The target was a Crp/Fnr family transcriptional regulator from Sulfuriferula, possibly a single domain of it.

Target sequence: MTSAERKLLENFRRLNPAQQQTAQDFLAFLSSRPSDVPAEELPQPVAIPRPDHESVVKAIKRLRATYPMLEPNKLLHDTSDQMSRHMIHSVPAVEVIDELECVFKRHYEAHIARFRQS

Starting minibinder sequence: PESARERAARLLKEVFREIFSSNKPVEDDDDVLRLIKKLIKEIFEDDGDGSRRQIKMMIEFFVFLLFHGGDDDEESEEEARRIFEEMERERQ

The predicted pose of the binder on its target:
Amino acid sequence: MTSAERKLLENFRRLNPAQQQTAQDFLAFLSSRPSDVPAEELPQPVAIPRPDHESVVKAIKRLRATYPMLEPNKLLHDTSDQMSRHMIHSVPAVEVIDELECVFKRHYEAHIARFRQS
Amino acid sequence: PESARERAARLLKEVFREIFSSNKPVEDDDDVLRLIKKLIKEIFEDDGDGSRRQIKMMIEFFVFLLFHGGDDDEESEEEARRIFEEMERERQ
């Protein structure tokens, strides 16, 4: 159960029965709509330009800020693998950052796919 | 004398305290990276396969801190605490 789902359930339980029914009716209405969601309503990456010169640490922070909708714990393993390549195997920062951009973009695309299916 | 593994665990514990106990500015993360690079060099020079596993855990913990360095919520603190406790268990 996601953090957002947990928060929703907690808020719902604090409502009285009439409020609970109203919330359920509204959710049913939203669920019955066609799933033609405009791109502007989907979570969008924040447009942050990549600097000409950037450390791997700064790139991770920039990509985290670029994709705030992504759950950081899901990114942890893949990001740590790339950092290990840089720190242990001496892969140049530019190459590691290129890979990190692919990692974050791949996770974003998976996130959007789940969002459109709900 | 303190082993390389014990020193790495102590320094990571200090980094954890620094991030969650102070309002250290983000621009100091390069200093944290420099410290970790120094520790990696010392560990690789002194030890073999055990050091590699511990270095990977240290790097993962550093990335976790980067992801949550500005976060001040209970979930982030609980996860940081869990990772730190796992590192202490493996040190033993």

All structures and binding effects here were predicted by a model, and experiments might show something different.

## Variant 1: position 26

Swapping V to G at position 26 did essentially nothing to predicted binding. The valine sat in a binder loop with no lasting hold on the target, and the glycine only grazed target K61. Removing the side chain apparently cost little, and the starting sequence remained the working design.

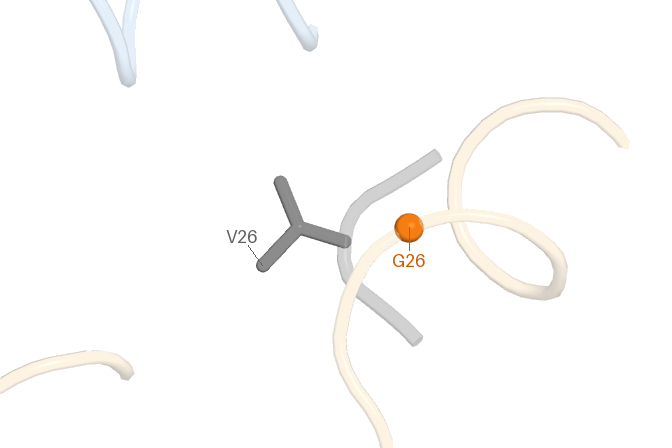
V to G at position 26, with the old side chain gray, the new residue orange and no target residue (blue in close-ups) near enough to draw. These views use one predicted model apiece and draw its polar contacts as dashes; only those that persist from model to model count as bonds in the text.

## Variant 2: positions 33 and 67

With L to F at position 33 and F to L at position 67, the binder was predicted to engage the target more strongly than the working design did. In binder helix 2, L33 had rested against target V57 and M87; the broader phenylalanine also reached M83 and H86.

In helix 3, the smaller L67 kept target L75, L76 and T79 but gave up I60, P72 and F104. It gained contact with target R64, including a backbone hydrogen bond, while binder E60 lost target S80. Either swap could have supplied the gain, and both were carried forward.

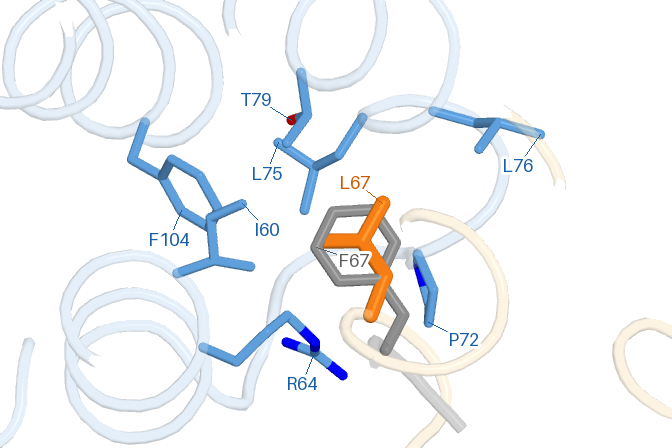
F to L at position 67, with target I60, R64, P72, L75, L76, T79 and F104.

## Variant 3: position 37

The variant with K to R at position 37 probably bound about equally, according to the prediction. The helix 2 lysine had only brushed target M87, and the arginine, also positively charged, found no regular partner. A salt bridge appeared between binder E27 and target K58 without evident benefit, and the lysine stayed.

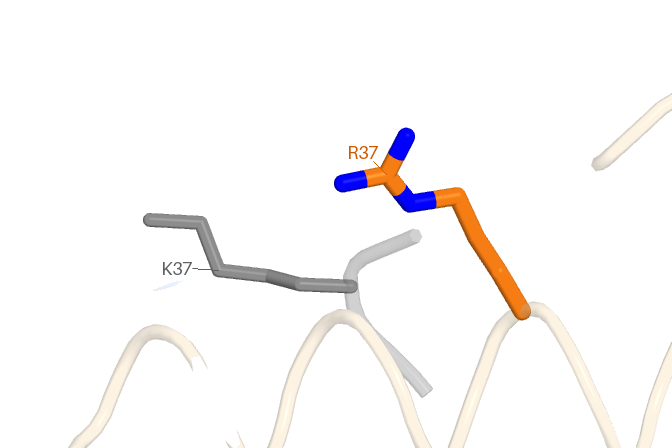
K to R at position 37, with no target residue close enough to show.

## Variant 4: position 68

For H to W at position 68, the computed call was worse. The helix 3 histidine had leaned on target P72 and hydrogen-bonded to N73. Tryptophan touched both but lost the hydrogen bond, suggesting that a compact polar ring suited this spot better than extra bulk. H68 was retained.

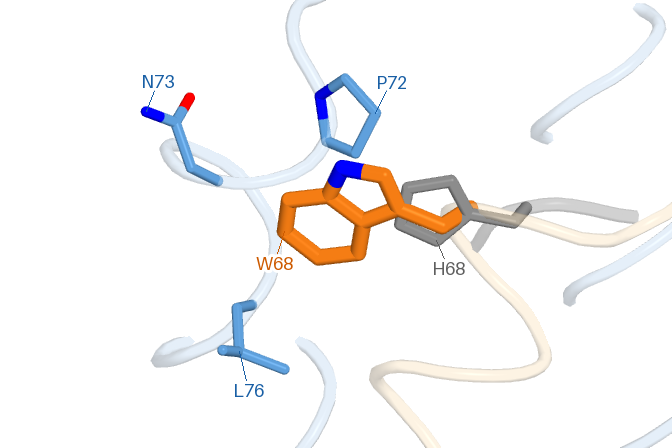
H to W at position 68, beside target P72, N73 and L76.

## Variant 5: position 59

Changing I to V at position 59 left predicted binding essentially unchanged. From helix 3, the isoleucine had reached target M83, S84, M87 and I88, whereas the shorter valine met only M83. The contacts did not explain why that loss was tolerated. The working design kept I59.

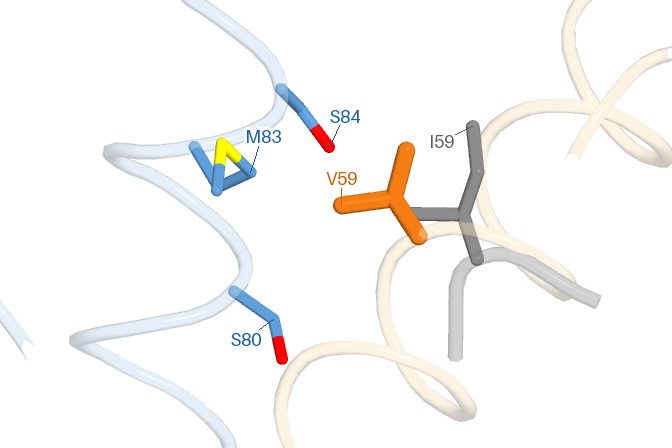
I to V at position 59, with target S80, M83 and S84.

## Variant 6: position 75

With E to H at position 75, the modelled binder engaged the target about as strongly as the working design did. This helix 4 position lost its hydrogen bond to target N73, the binder shifted on the target, and binder E60 regained target S80. The changes may have offset each other, and the swap was not adopted.

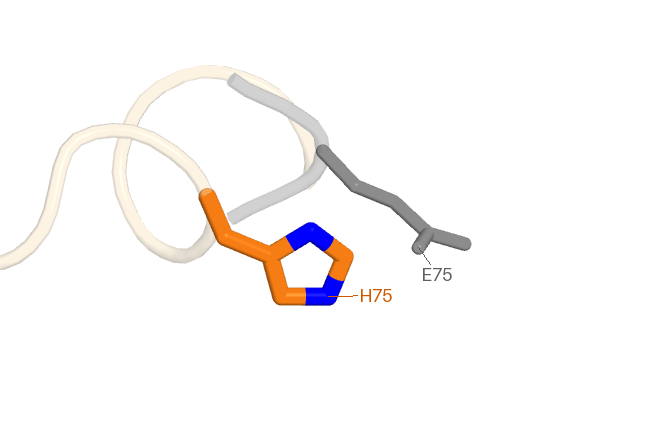
E to H at position 75, with no target residue within drawing range.

## Variant 7: position 25

The variant with P to N at position 25 probably bound better, by the model's estimate. The loop proline had made no consistent contact, while asparagine hydrogen-bonded to target K61. Its amide can accept a hydrogen bond from lysine, which proline's side chain cannot. That bond, or a less constrained loop, may have outweighed binder F62 losing target V57 and M83. N25 joined the working design.

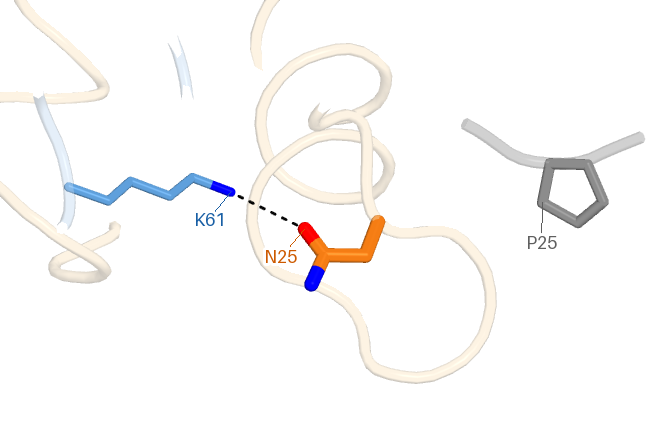
P to N at position 25, next to target K61.

## Variant 8: positions 37 and 86

For K to R at position 37 together with E to R at position 86, the predicted verdict was worse. Neither binder position held the target before or after, so contacts offered no explanation. R37 alone had been neutral in an earlier design, which cast suspicion on the charge reversal in helix 4, although that was never tested separately. Both swaps were dropped.

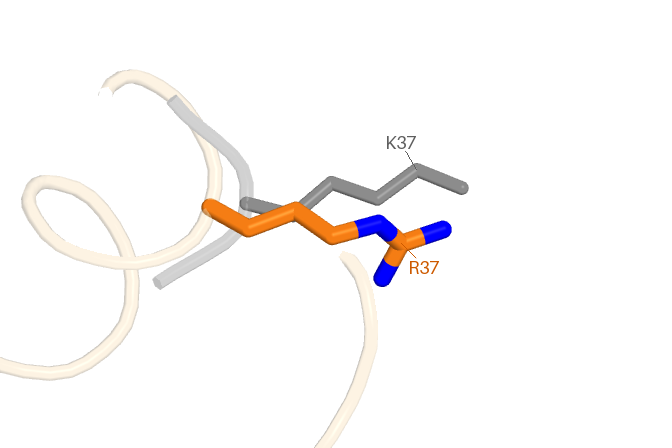
K to R at position 37, with no target residue near enough to appear.

## Variant 9: positions 47 and 55

Pairing D to G at position 47 with I to A at position 55 improved predicted binding. Binder loop position 47 stayed clear of the target, and shortening I55 in helix 3 removed its contact with target I88.

Elsewhere, binder F33 re-established contact with target V57 and M83, and binder K37 settled against target M87. Binder E27 and D29 lost their hydrogen bonds to target S55 and V56, respectively. Helix 2 may have seated better, but neither swap could be credited alone. Both were kept.

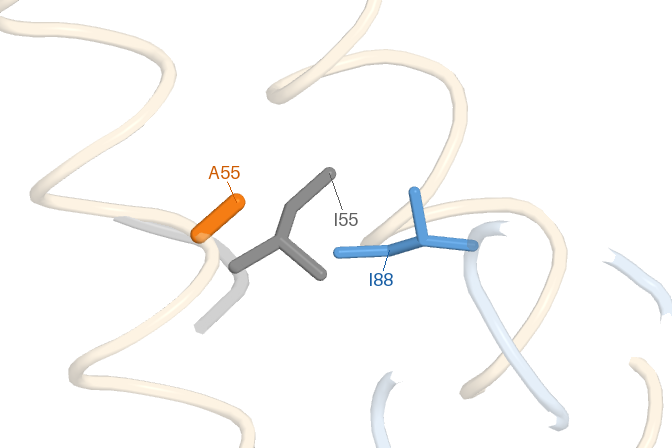
I to A at position 55, with target I88.

## Variant 10: position 33

With F back to L at position 33, the binder was predicted to engage the target far less strongly than the working design did. Leucine held target V57 and M87 but no longer reached M83 or H86. Added contacts from binder D29 to target V57 and binder I36 to target M87 did not compensate.

This reversal isolated position 33 and supported its part in the gain of variant 2. A broad aromatic ring probably covered this largely hydrophobic patch more fully, and F33 stayed.

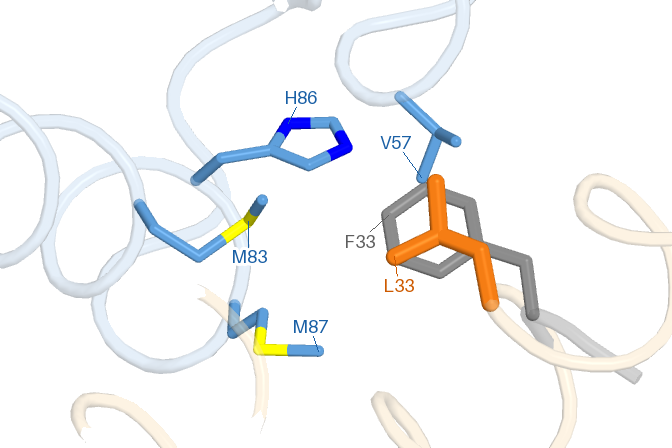
F to L at position 33, among target V57, M83, H86 and M87.

## Variant 11: position 28

The variant with D to V at position 28 probably bound better, the model indicated. The loop aspartate had only skimmed target K58, whereas valine nestled against target V57, and binder F33 extended to target S55 and V56. Trading a little-used charge for a nonpolar group plausibly enlarged the hydrophobic cluster around V57. V28 was carried forward.

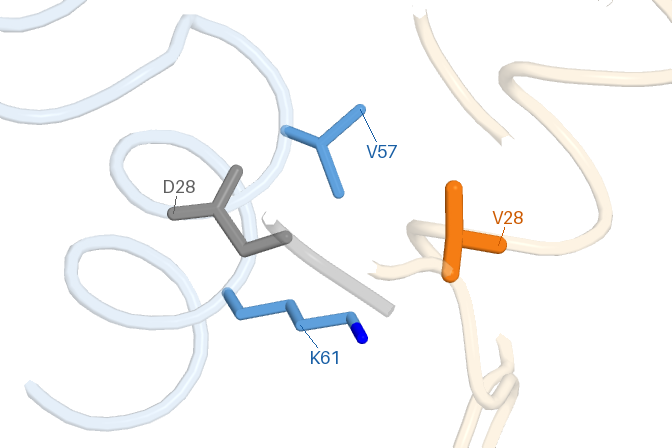
D to V at position 28, with target V57 and K61.

## Variant 12: position 66

For L to Y at position 66, the modelled call was worse. Tyrosine kept the helix 3 leucine's contacts with target V57 and I60 and added K61. However, binder V28 lost target V57, and binder F33 lost target S55. The larger ring may have crowded the neighbouring cluster, so L66 remained.

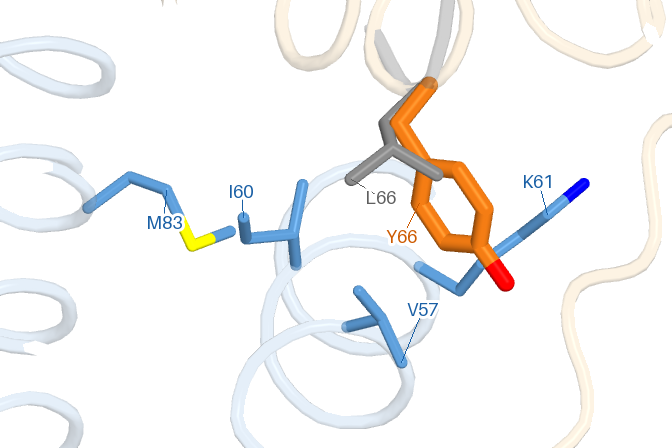
L to Y at position 66, with target V57, I60, K61 and M83.

## Variant 13: positions 8 and 30

Combining A to M at position 8 with D to E at position 30 reduced predicted binding. Position 8, in binder helix 1, engaged the target in neither form. In helix 2, D30 had formed a salt bridge with target K58, but the longer glutamate found no stable partner. This variant alone could not assign the blame, and both swaps were discarded.

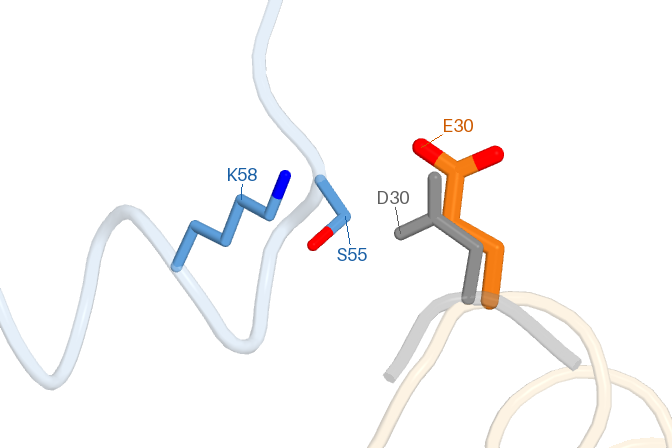
D to E at position 30, near target S55 and K58.

## Variant 14: position 30

With only D to E at position 30, the binder was expected to engage the target about as strongly as the working design did. Glutamate again lacked the salt bridge to target K58, but this time hydrogen-bonded to target S55. The bridge thus seemed replaceable, pointing to M8 or the combination as the previous variant's problem. D30 stayed.

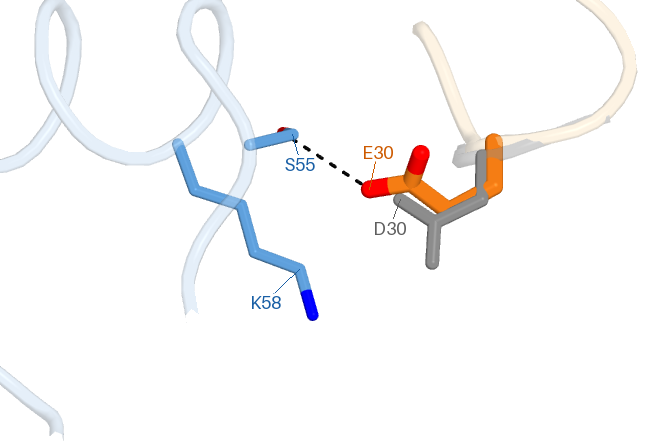
D to E at position 30 as a single swap, with target S55 and K58.

## Variant 15: positions 30 and 41

The variant with D to E at position 30 and K to Q at position 41 probably bound about equally, as modelled. Binder E30 again exchanged target K58 for S55. Further along helix 2, the lysine's hydrogen bond to target S90 gave way to one from glutamine to the backbone of target M87. Each polar contact had a substitute, which may explain the tie. Neither swap was kept.

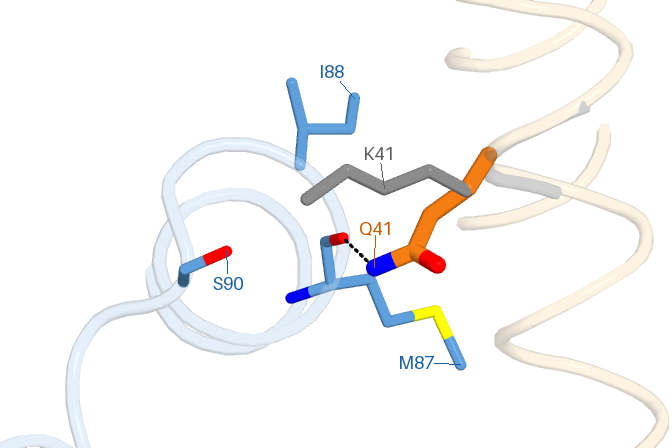
K to Q at position 41, with target M87, I88 and S90.

## Variant 16: position 56

For K to H at position 56, the computed call was no difference. The helix 3 lysine had lightly touched target I88, and histidine was similarly tentative against target S84 and I88. Such glancing contacts probably contributed little either way, and K56 was retained.

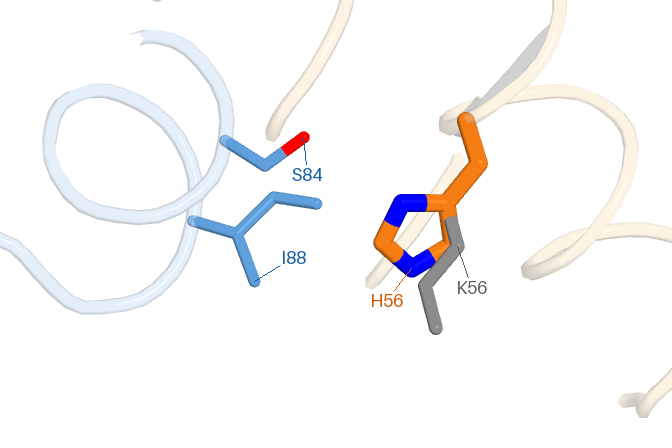
K to H at position 56, beside target S84 and I88.

## Variant 17: positions 44 and 67

Swapping F to W at position 44 and L to R at position 67 weakened predicted binding. In helix 2, either ring lay against target I88. R67 kept target R64 and L76 and reached P72, hydrogen-bonding to its backbone, but abandoned L75 and T79.

Along helix 3, binder F64, L66 and H68 also lost target L76, I60 and P72, respectively. A positive charge on a largely nonpolar surface beside target R64 may have unsettled the helix, though W44 could also have contributed. Neither swap was adopted.

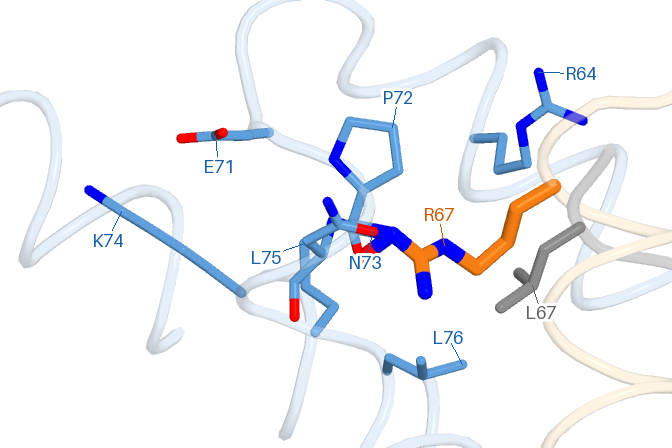
L to R at position 67, with target R64, P72, L75, L76 and their neighbours.

## Variant 18: position 14

With E to Q at position 14, the binder was predicted to engage the target about as strongly as the working design did. Neither side chain made lasting target contact from helix 1, so removing the charge presumably mattered little. E14 remained.

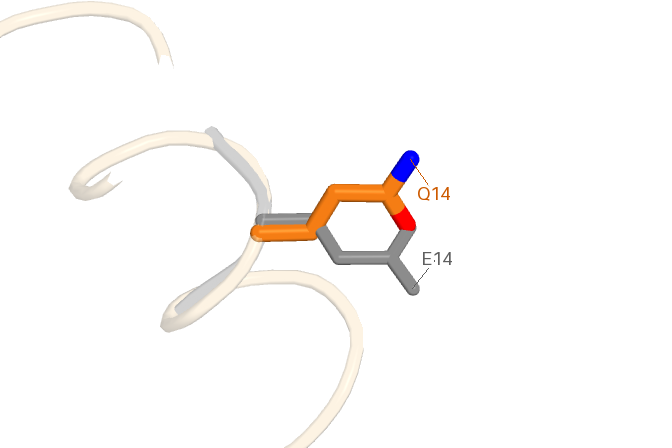
E to Q at position 14, with no target residue close enough to draw.

## The final design and the target's preferences

The best design was variant 11, carrying N25, V28, F33, G47, A55 and L67. It was predicted to bind far better than the start, with a confidently modelled interface.

Final sequence: PESARERAARLLKEVFREIFSSNKNVEVDDDVFRLIKKLIKEIFEDGGDGSRRQAKMMIEFFVFLLLHGGDDDEESEEEARRIFEEMERERQ

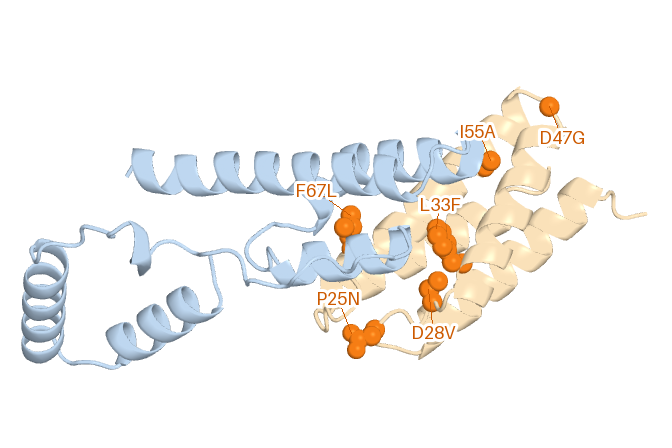
The final complex, with the target pale blue, the binder pale orange and the side chains changed from the start as orange spheres.

The predictions favored a hydrophobic core built from binder helices 2 and 3. The clearest preference was phenylalanine at position 33, spanning target V57, M83, H86 and M87, with a small nonpolar V28 beside target V57. Binder I40, F44 and I59 covered the region around target M87 and I88, while F62, V63, F64, L66 and L67 continued the nonpolar surface across target V57, I60, L75, L76 and M83.

Around this core, the models favored hydrogen-bonding side chains: asparagine at binder position 25 near target K61, and histidine at 68 for target N73. Positions 30 and 41 accepted alternative polar residues, and 59 tolerated valine. The predictions argued against shrinking F33 to leucine, placing bulkier rings at 66 or 68 and, less certainly, putting arginine at 67.